Target, VRR-NUC domain containing protein: MATPESIVKKEVTKTLTGYGVYHFFPAANGYGRAGIPDIICCINGHMLAIECKAGKGRTTALQERELQRIRDAGGSALVIYDRPEDFTLLGRTIHTLRQL

Starting nanobody, numbered sequentially along its chain: QVQLQESGGGLVQAGGSLRLSCAASGNISSTDPMGWYRQAPGKEREFVASIISSRITYYADSVKGRFTISRDNAKNTVYLQMNSLKPEDTAVYYCAVSKMIDVRTGEYYTYWGQGTQVTVSS

Here is the predicted structure of the unmutated complex.
């Protein structure tokens, strides 16, 4: 089933593939950690997690907690909407991580 | 510190063209995004176009196919070629450079130019 957020996820994935970024989609199920980000990347040894949202959708409390735990551990975590400026931010983040 | 100087604004008839330029100086890398925003009277400032490293571009839907952003990294200058102008493109156009503050959160700081007026008469 294609949701508005799944459309954003596809566009983010095209961007990551175009940059040559290693990434995967962690599975959400009843046995795993709640609030898992949509996409996990590794760039120059650095973790980047991406949560995709569409329109006025908001991160849940569980999603936000997980993003913050990633940041506290030294990783990067972004929320990306379907706006061009968010894709500018994504590109900028990829370039920054590659230079670390 | 980053300094931005815009040029190329003016009055043009609908259907016409204008080319904006913005020269940037100071601590700028080719991977620091440069771009254009605009603000019409009584409206919020809105994204128009951005470019990273002279090759990677993004456009607002309202200008896609009509505007072209380009960048000369040697001169740290960004250009906006505006074709097929419409009265609704009337706004003050601002040049911007974004510098990343915190890669973990994606927080960034934006330097702004003074703005240049673009007026499209019907």
């Amino acid at each position: 089933m294609a949701t508005p957020e799944s459309i954003v996820k596809k566009e983010v994935t095209k961007t990551l593939t175009g940059y040559g970024v290693y990434h995967f989609f962690p599975a959400a199920n009843g046995y795993g950690r709640a609030g898992i980000p949509d996409i996990i990347c590794c760039i120059n040894g650095h973790m980047l997690a991406i949560e995709c949202k569409a329109g006025k959708g908001r991160t849940t409390a569980l999603q936000e907690r997980e993003l913050q735990r990633i940041r506290d551990a030294g990783g990067s975590a972004l929320v990306i909407y379907d706006r061009p400026e968010d894709f500018t931010l994504l590109g900028r983040t990829i370039h920054t991580l590659r230079q670390l | 510190q980053v300094q931005l100087q815009e040029s190329g604004g003016g009055l043009v008839q609908a259907g016409g063209s204008l080319r904006l330029s913005c020269a940037a100086s100071g601590n700028i890398s080719s991977t620091d995004p440069m771009g254009w925003y605009r603000q019409a009277p009584g409206k919020e400032r809105e994204f128009v176009a951005s470019i990273i490293s002279s090759r990677i571009t993004y456009y607002a839907d309202s200008v896609k196919g009509r505007f072209t952003i380009s960048r000369d990294n040697a001169k740290n200058t960004v250009y906006l070629q505006m074709n097929s102008l419409k009265p609704e493109d009337t706004a003050v156009y601002y040049c911007a450079v974004s510098k990343m503050i915190d890669v973990r959160t994606g927080e960034y700081y934006t330097y702004w130019g003074q703005g240049t007026q673009v007026t499209v008469s019907s």

Every structure here is computed, and every statement about binding is a prediction rather than a measurement.

## Candidate 1: I56N

Swap in I56N and the nanobody ends up a stronger predicted binder. In CDR2, Ile56 simply rests against the target's Tyr19. Asn56 keeps that contact and adds a hydrogen bond, which may outweigh the one lost between the binder's Tyr58 and the backbone of the target's Phe87. This becomes the baseline.

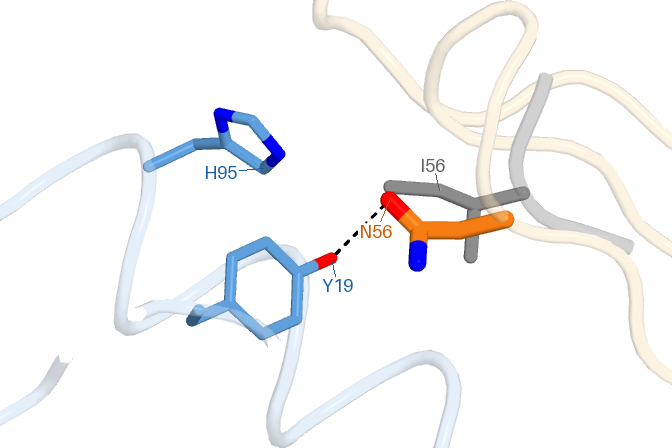
I56N near the target's Tyr19 and His95, with the old side chain gray, the new one orange and target residues blue. Dashes in these pictures mark polar contacts in a single prediction; the text follows the consensus of the predictions, so the two can differ.

## Candidate 2: T105L

It would seem that T105L leaves predicted affinity lower. Thr105 in CDR3 only grazes the target's Arg71, Ala77 and Leu78. Leucine settles against Arg71, but the binder's Thr31 loses touch with the target's His95, so the added bulk may shift the fit. The baseline stands.

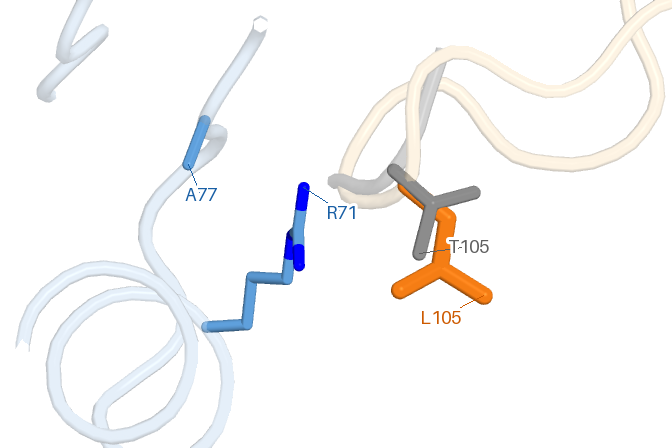
T105L beside the target's Arg71 and Ala77.

## Candidate 3: Y58S

Looking at Y58S, the predicted binding verdict is strongly unfavorable. Tyr58 in CDR2 covers the target's Pro84, Phe87 and Thr88. With serine, the nanobody cannot be placed reliably, probably because so small a side chain leaves that patch bare. Tyr58 stays.

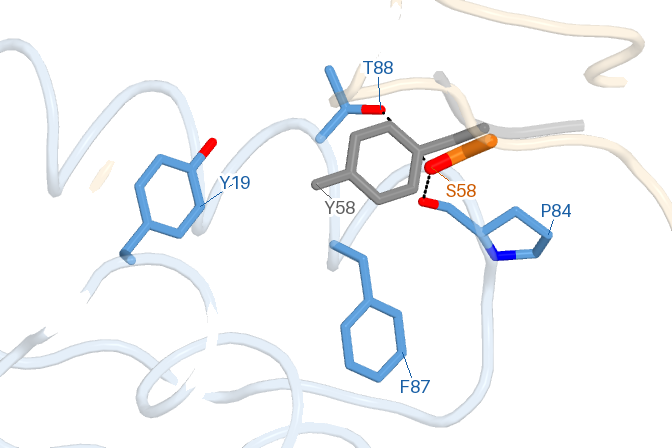
Y58S with the target's Tyr19, Pro84, Phe87 and Thr88.

## Candidate 4: P33F

What P33F produces is weaker predicted binding. Both residues at this CDR1 position lie against the target's Thr88 and Arg92. Elsewhere, the binder's Ile52, Asn56 and Tyr58 gain contacts, while its Tyr108 leaves the target's Leu89. These shifts do not clearly explain the decline, though proline's rigidity may help shape the loop. Pro33 stays.

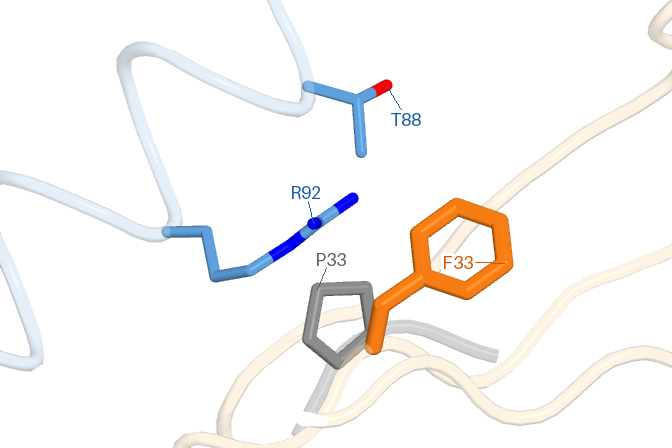
P33F beside the target's Thr88 and Arg92.

## Candidate 5: T31R

Swap in T31R and the model gives a much weaker binder. Thr31 in CDR1 touches the target's His95 and hydrogen-bonds through its backbone to the target's Arg92. The arginine variant has no dependable binding geometry, perhaps because it brings a second positive charge close to Arg92. The baseline is unchanged.

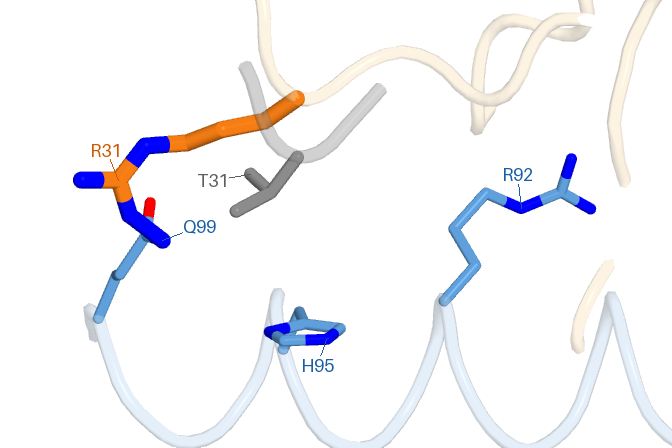
T31R with the target's Arg92, His95 and Gln99.

## Candidate 6: R104Y

R104Y appears to leave predicted affinity far lower. Arg104 in CDR3 lies along the target's Arg71, Gly74 and Gly75, and its backbone hydrogen-bonds to the target's Arg71 and Ala77. Tyrosine yields no trustworthy complex; a rigid ring may be unable to follow this surface as a flexible chain does. Arg104 stays.

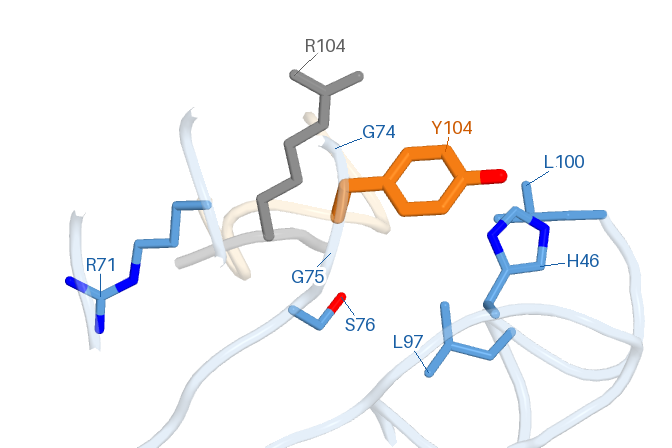
R104Y laid onto the baseline pose, near the target's Arg71, Gly74, Gly75 and Ser76.

## Candidate 7: T31Y

For T31Y, the predicted binding verdict is neutral. Tyrosine keeps the contact with the target's His95 but gives up the backbone hydrogen bond to its Arg92. A large, uncharged residue is therefore tolerated, which suggests that charge rather than size counts against arginine here. With no clear gain, Thr31 stays.

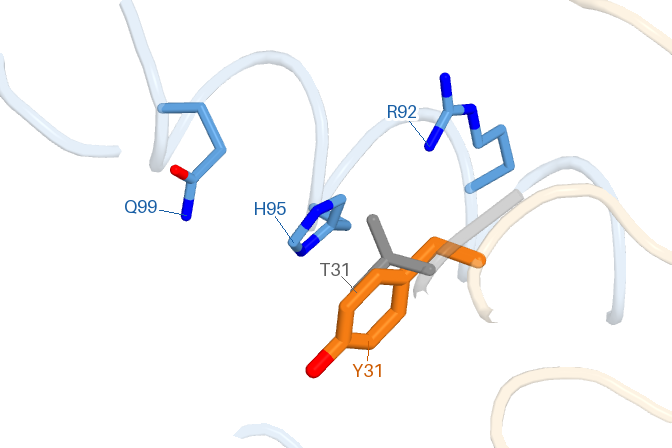
T31Y with the target's Arg92, His95 and Gln99.

## Candidate 8: Y58L

What Y58L produces is far weaker predicted binding. Leucine replaces the ring that spans the target's Pro84, Phe87 and Thr88, and no credible arrangement emerges. Hydrophobic character alone seems insufficient on this patch. The baseline holds.

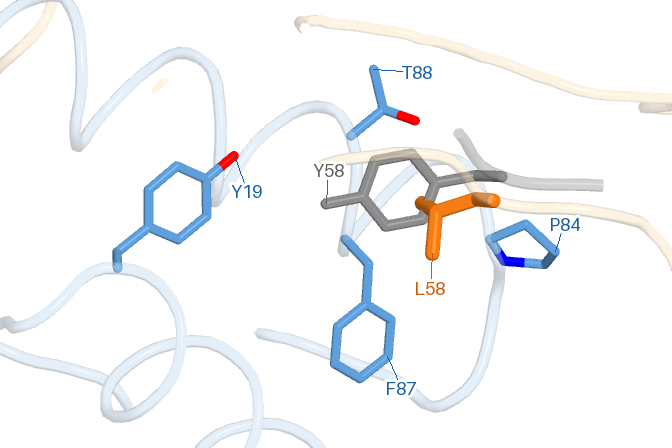
Y58L with the target's Tyr19, Pro84, Phe87 and Thr88.

## Candidate 9: Y58F

Swap in Y58F and the nanobody is predicted to bind much more weakly. Only a hydroxyl is removed, yet the placement on the target becomes uncertain. Tyr58 makes no hydrogen bond to the target in the baseline, so its contacts do not explain this; extra reach or some polarity on the ring may matter. Tyr58 is kept.

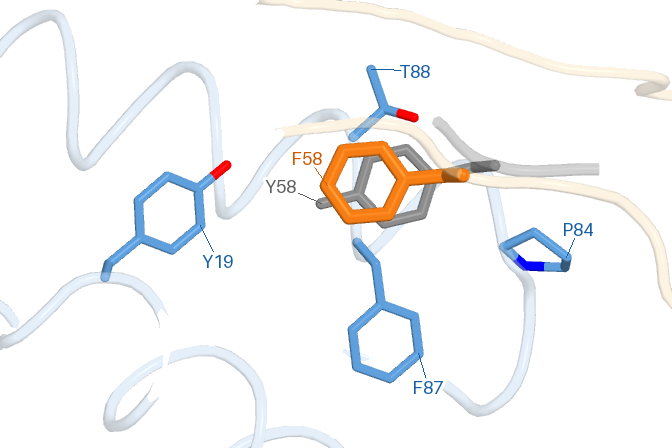
Y58F with the target's Tyr19, Pro84, Phe87 and Thr88.

## Candidate 10: G106V

It would seem that G106V leaves computed affinity much lower. Gly106 in CDR3 just brushes the target's Leu78 and Leu89, and the valine variant finds no convincing fit. A branched side chain may crowd this spot or forbid a backbone turn that glycine allows. Gly106 stays.

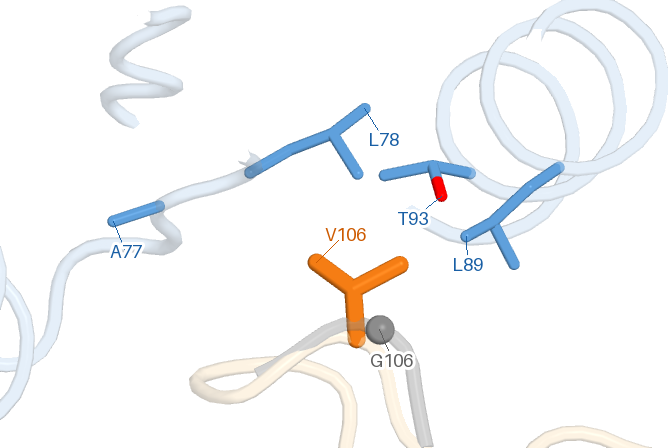
G106V among the target's Ala77, Leu78, Leu89 and Thr93.

## Candidate 11: M100S

Looking at M100S, the modelled verdict on binding is sharply unfavorable. Met100 in CDR3 stretches over Arg92, Thr93 and Thr96 on a target helix. Serine gives no reliable complex, plausibly because it is too short and polar to cover the same surface. The baseline stands.

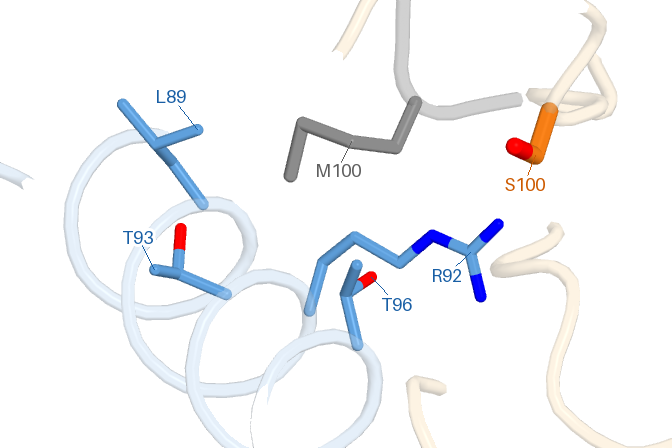
M100S laid onto the baseline pose, with the target's Leu89, Arg92, Thr93 and Thr96.

## Candidate 12: R104T

What R104T produces is much weaker computed binding. The baseline's contacts with the target's Arg71, Gly74, Gly75 and Ala77 give way to an uncertain placement. With both a short residue and an aromatic one faring poorly, arginine's length, flexibility or charge may be important. Arg104 remains.

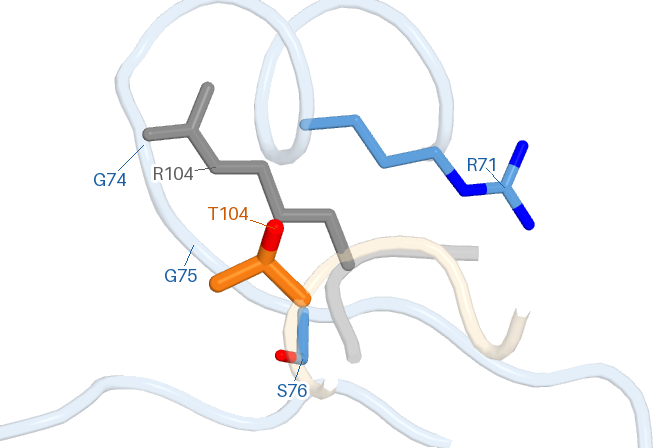
R104T laid onto the baseline pose, with the target's Arg71, Gly74, Gly75 and Ser76.

## Candidate 13: V103Y

Swap in V103Y and the expected result is a far weaker binder. Val103 in CDR3 nestles against the target's Thr96 and Leu97, while its backbone hydrogen-bonds to the target's Ser76. The tyrosine variant cannot be positioned with confidence, suggesting too little room for a ring. Val103 stays.

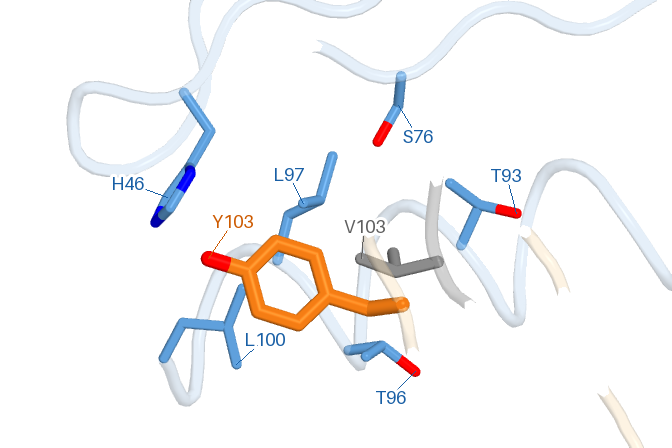
V103Y laid onto the baseline pose, near the target's Ser76, Thr93, Thr96 and Leu97.

## Candidate 14: S98W

S98W appears to leave predicted affinity higher. Ser98 in CDR3 hardly reaches the target's Arg92, whereas tryptophan meets the target's Leu89, probably filling spare space with nonpolar surface. The binder's Tyr37 also gains a hydrogen bond to the target's Glu85, while its Arg104 slips off the target's Gly75. The baseline is now I56N+S98W.

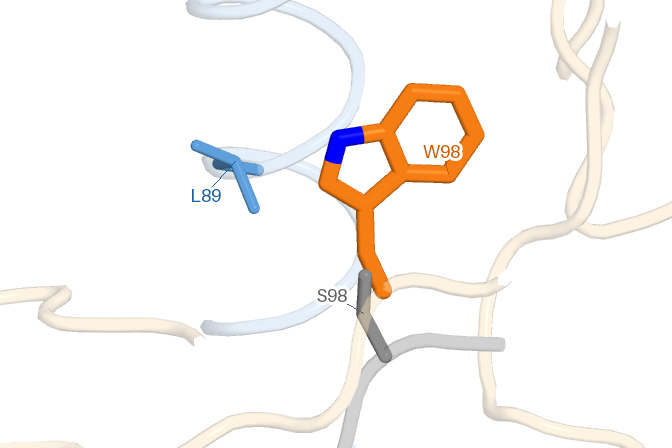
S98W beside the target's Leu89.

## Candidate 15: R104T

For R104T on the new baseline, the predicted binding verdict is strongly unfavorable. Threonine keeps both backbone hydrogen bonds, to the target's Arg71 and Ala77, and also touches its Arg71 and Gly75. The binder's Trp98 loses the target's Leu89, but the contacts hardly account for so large a drop. Preserving the backbone bonds is apparently not enough, and Arg104 stays.

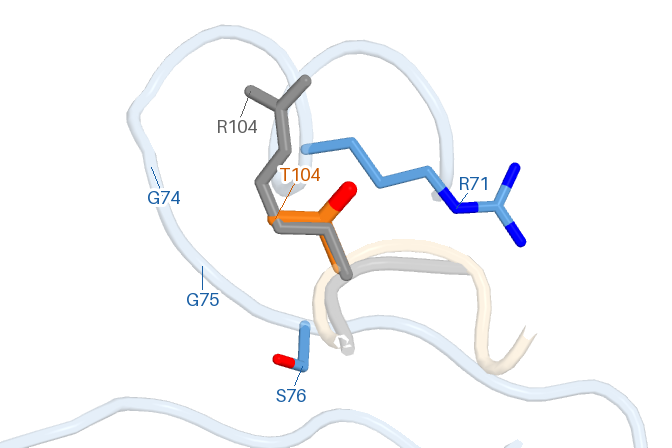
R104T with the target's Arg71, Gly74, Gly75 and Ser76.

## Candidate 16: Y58W

What Y58W produces is tighter predicted binding. Tryptophan touches the same target residues as tyrosine does in this baseline, Phe87 and Thr88, while the binder's Tyr37 and Trp98 lose their links to the target's Glu85 and Leu89, respectively. The contacts alone do not explain the gain. A broader ring may cover the patch better, and like tyrosine, tryptophan has the reach and polar group that phenylalanine lacks. Y58W joins the baseline.

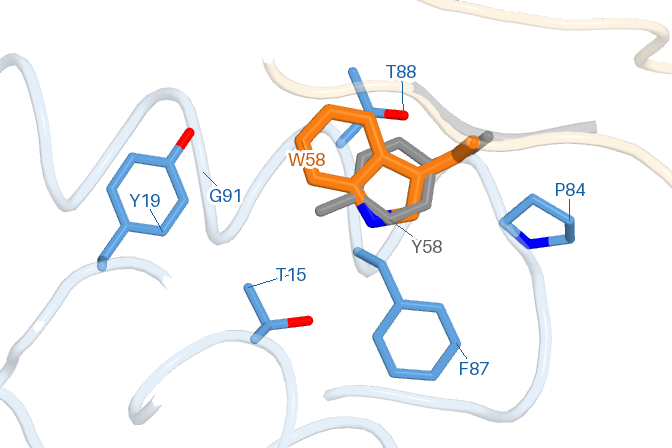
Y58W near the target's Tyr19, Pro84, Phe87 and Thr88.

## Candidate 17: I52D

Swap in I52D and the nanobody ends up a weaker predicted binder. Ile52 in CDR2 sits against the target's Gly91, Arg92 and His95, and aspartate trades all three for a hydrogen bond to the target's Tyr19. The binder's Tyr37 and Trp98 gain contacts, but its Phe47, Asn56 and Met100 each lose one. Nonpolar coverage of the helix seems worth more than the new bond, so Ile52 stays.

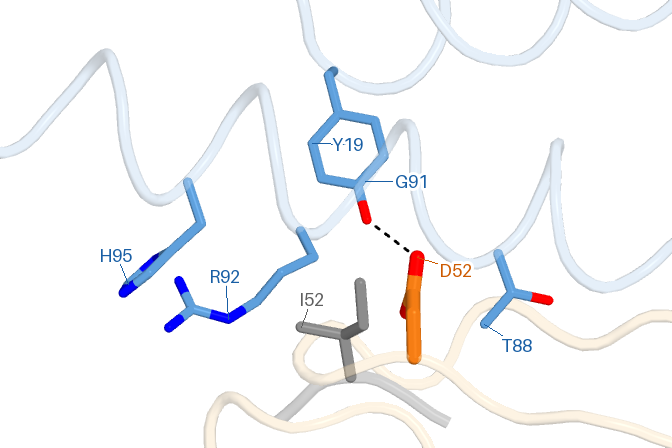
I52D among the target's Tyr19, Thr88, Gly91, Arg92 and His95.

## The resulting design

The best design is I56N+Y58W+S98W, with a confidently modelled interface and far stronger predicted binding than the starting nanobody.

Final sequence: QVQLQESGGGLVQAGGSLRLSCAASGNISSTDPMGWYRQAPGKEREFVASIISSRNTWYADSVKGRFTISRDNAKNTVYLQMNSLKPEDTAVYYCAVWKMIDVRTGEYYTYWGQGTQVTVSS

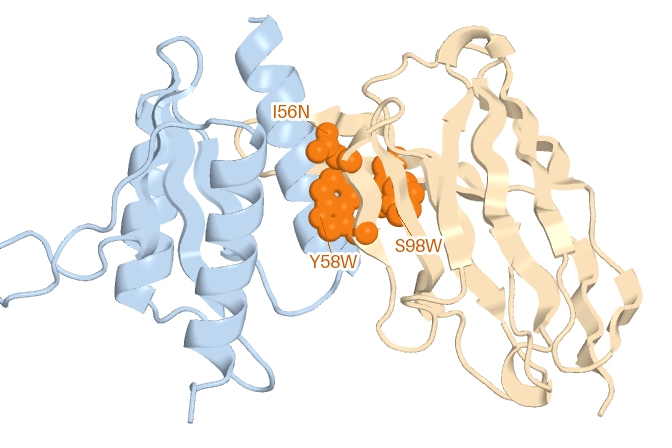
The final complex, with the target pale blue, the binder pale orange and the substituted side chains as orange spheres.

## What this target wants

The predictions favor close coverage of the target's helical surface from Pro84 to Leu97. On the binder, that means a large aromatic with a polar group at 58, preferably tryptophan, over the target's Phe87 and Thr88. It also means nonpolar side chains at Pro33, Ile52 and Met100 around the target's Arg92. That arginine forms a salt bridge with the binder's Asp32, while the binder's Phe47, Ser50 and Tyr108 meet the same helical surface; none of these four was varied.

Asparagine is favored at binder position 56, where it hydrogen-bonds to the target's Tyr19. Tryptophan is favored at 98, although its contact with the target's Leu89 is absent from the final model. In CDR3, the predictions prefer compact Val103 and long Arg104, whose backbones bond to the target's Arg71, Ser76 and Ala77.

They disfavor added bulk at binder positions 33, 103, 105 and 106, smaller side chains at 58 and 100, and tyrosine or threonine at 104. Aspartate at 52 and arginine at 31 are also best avoided, though position 31 accepts tyrosine.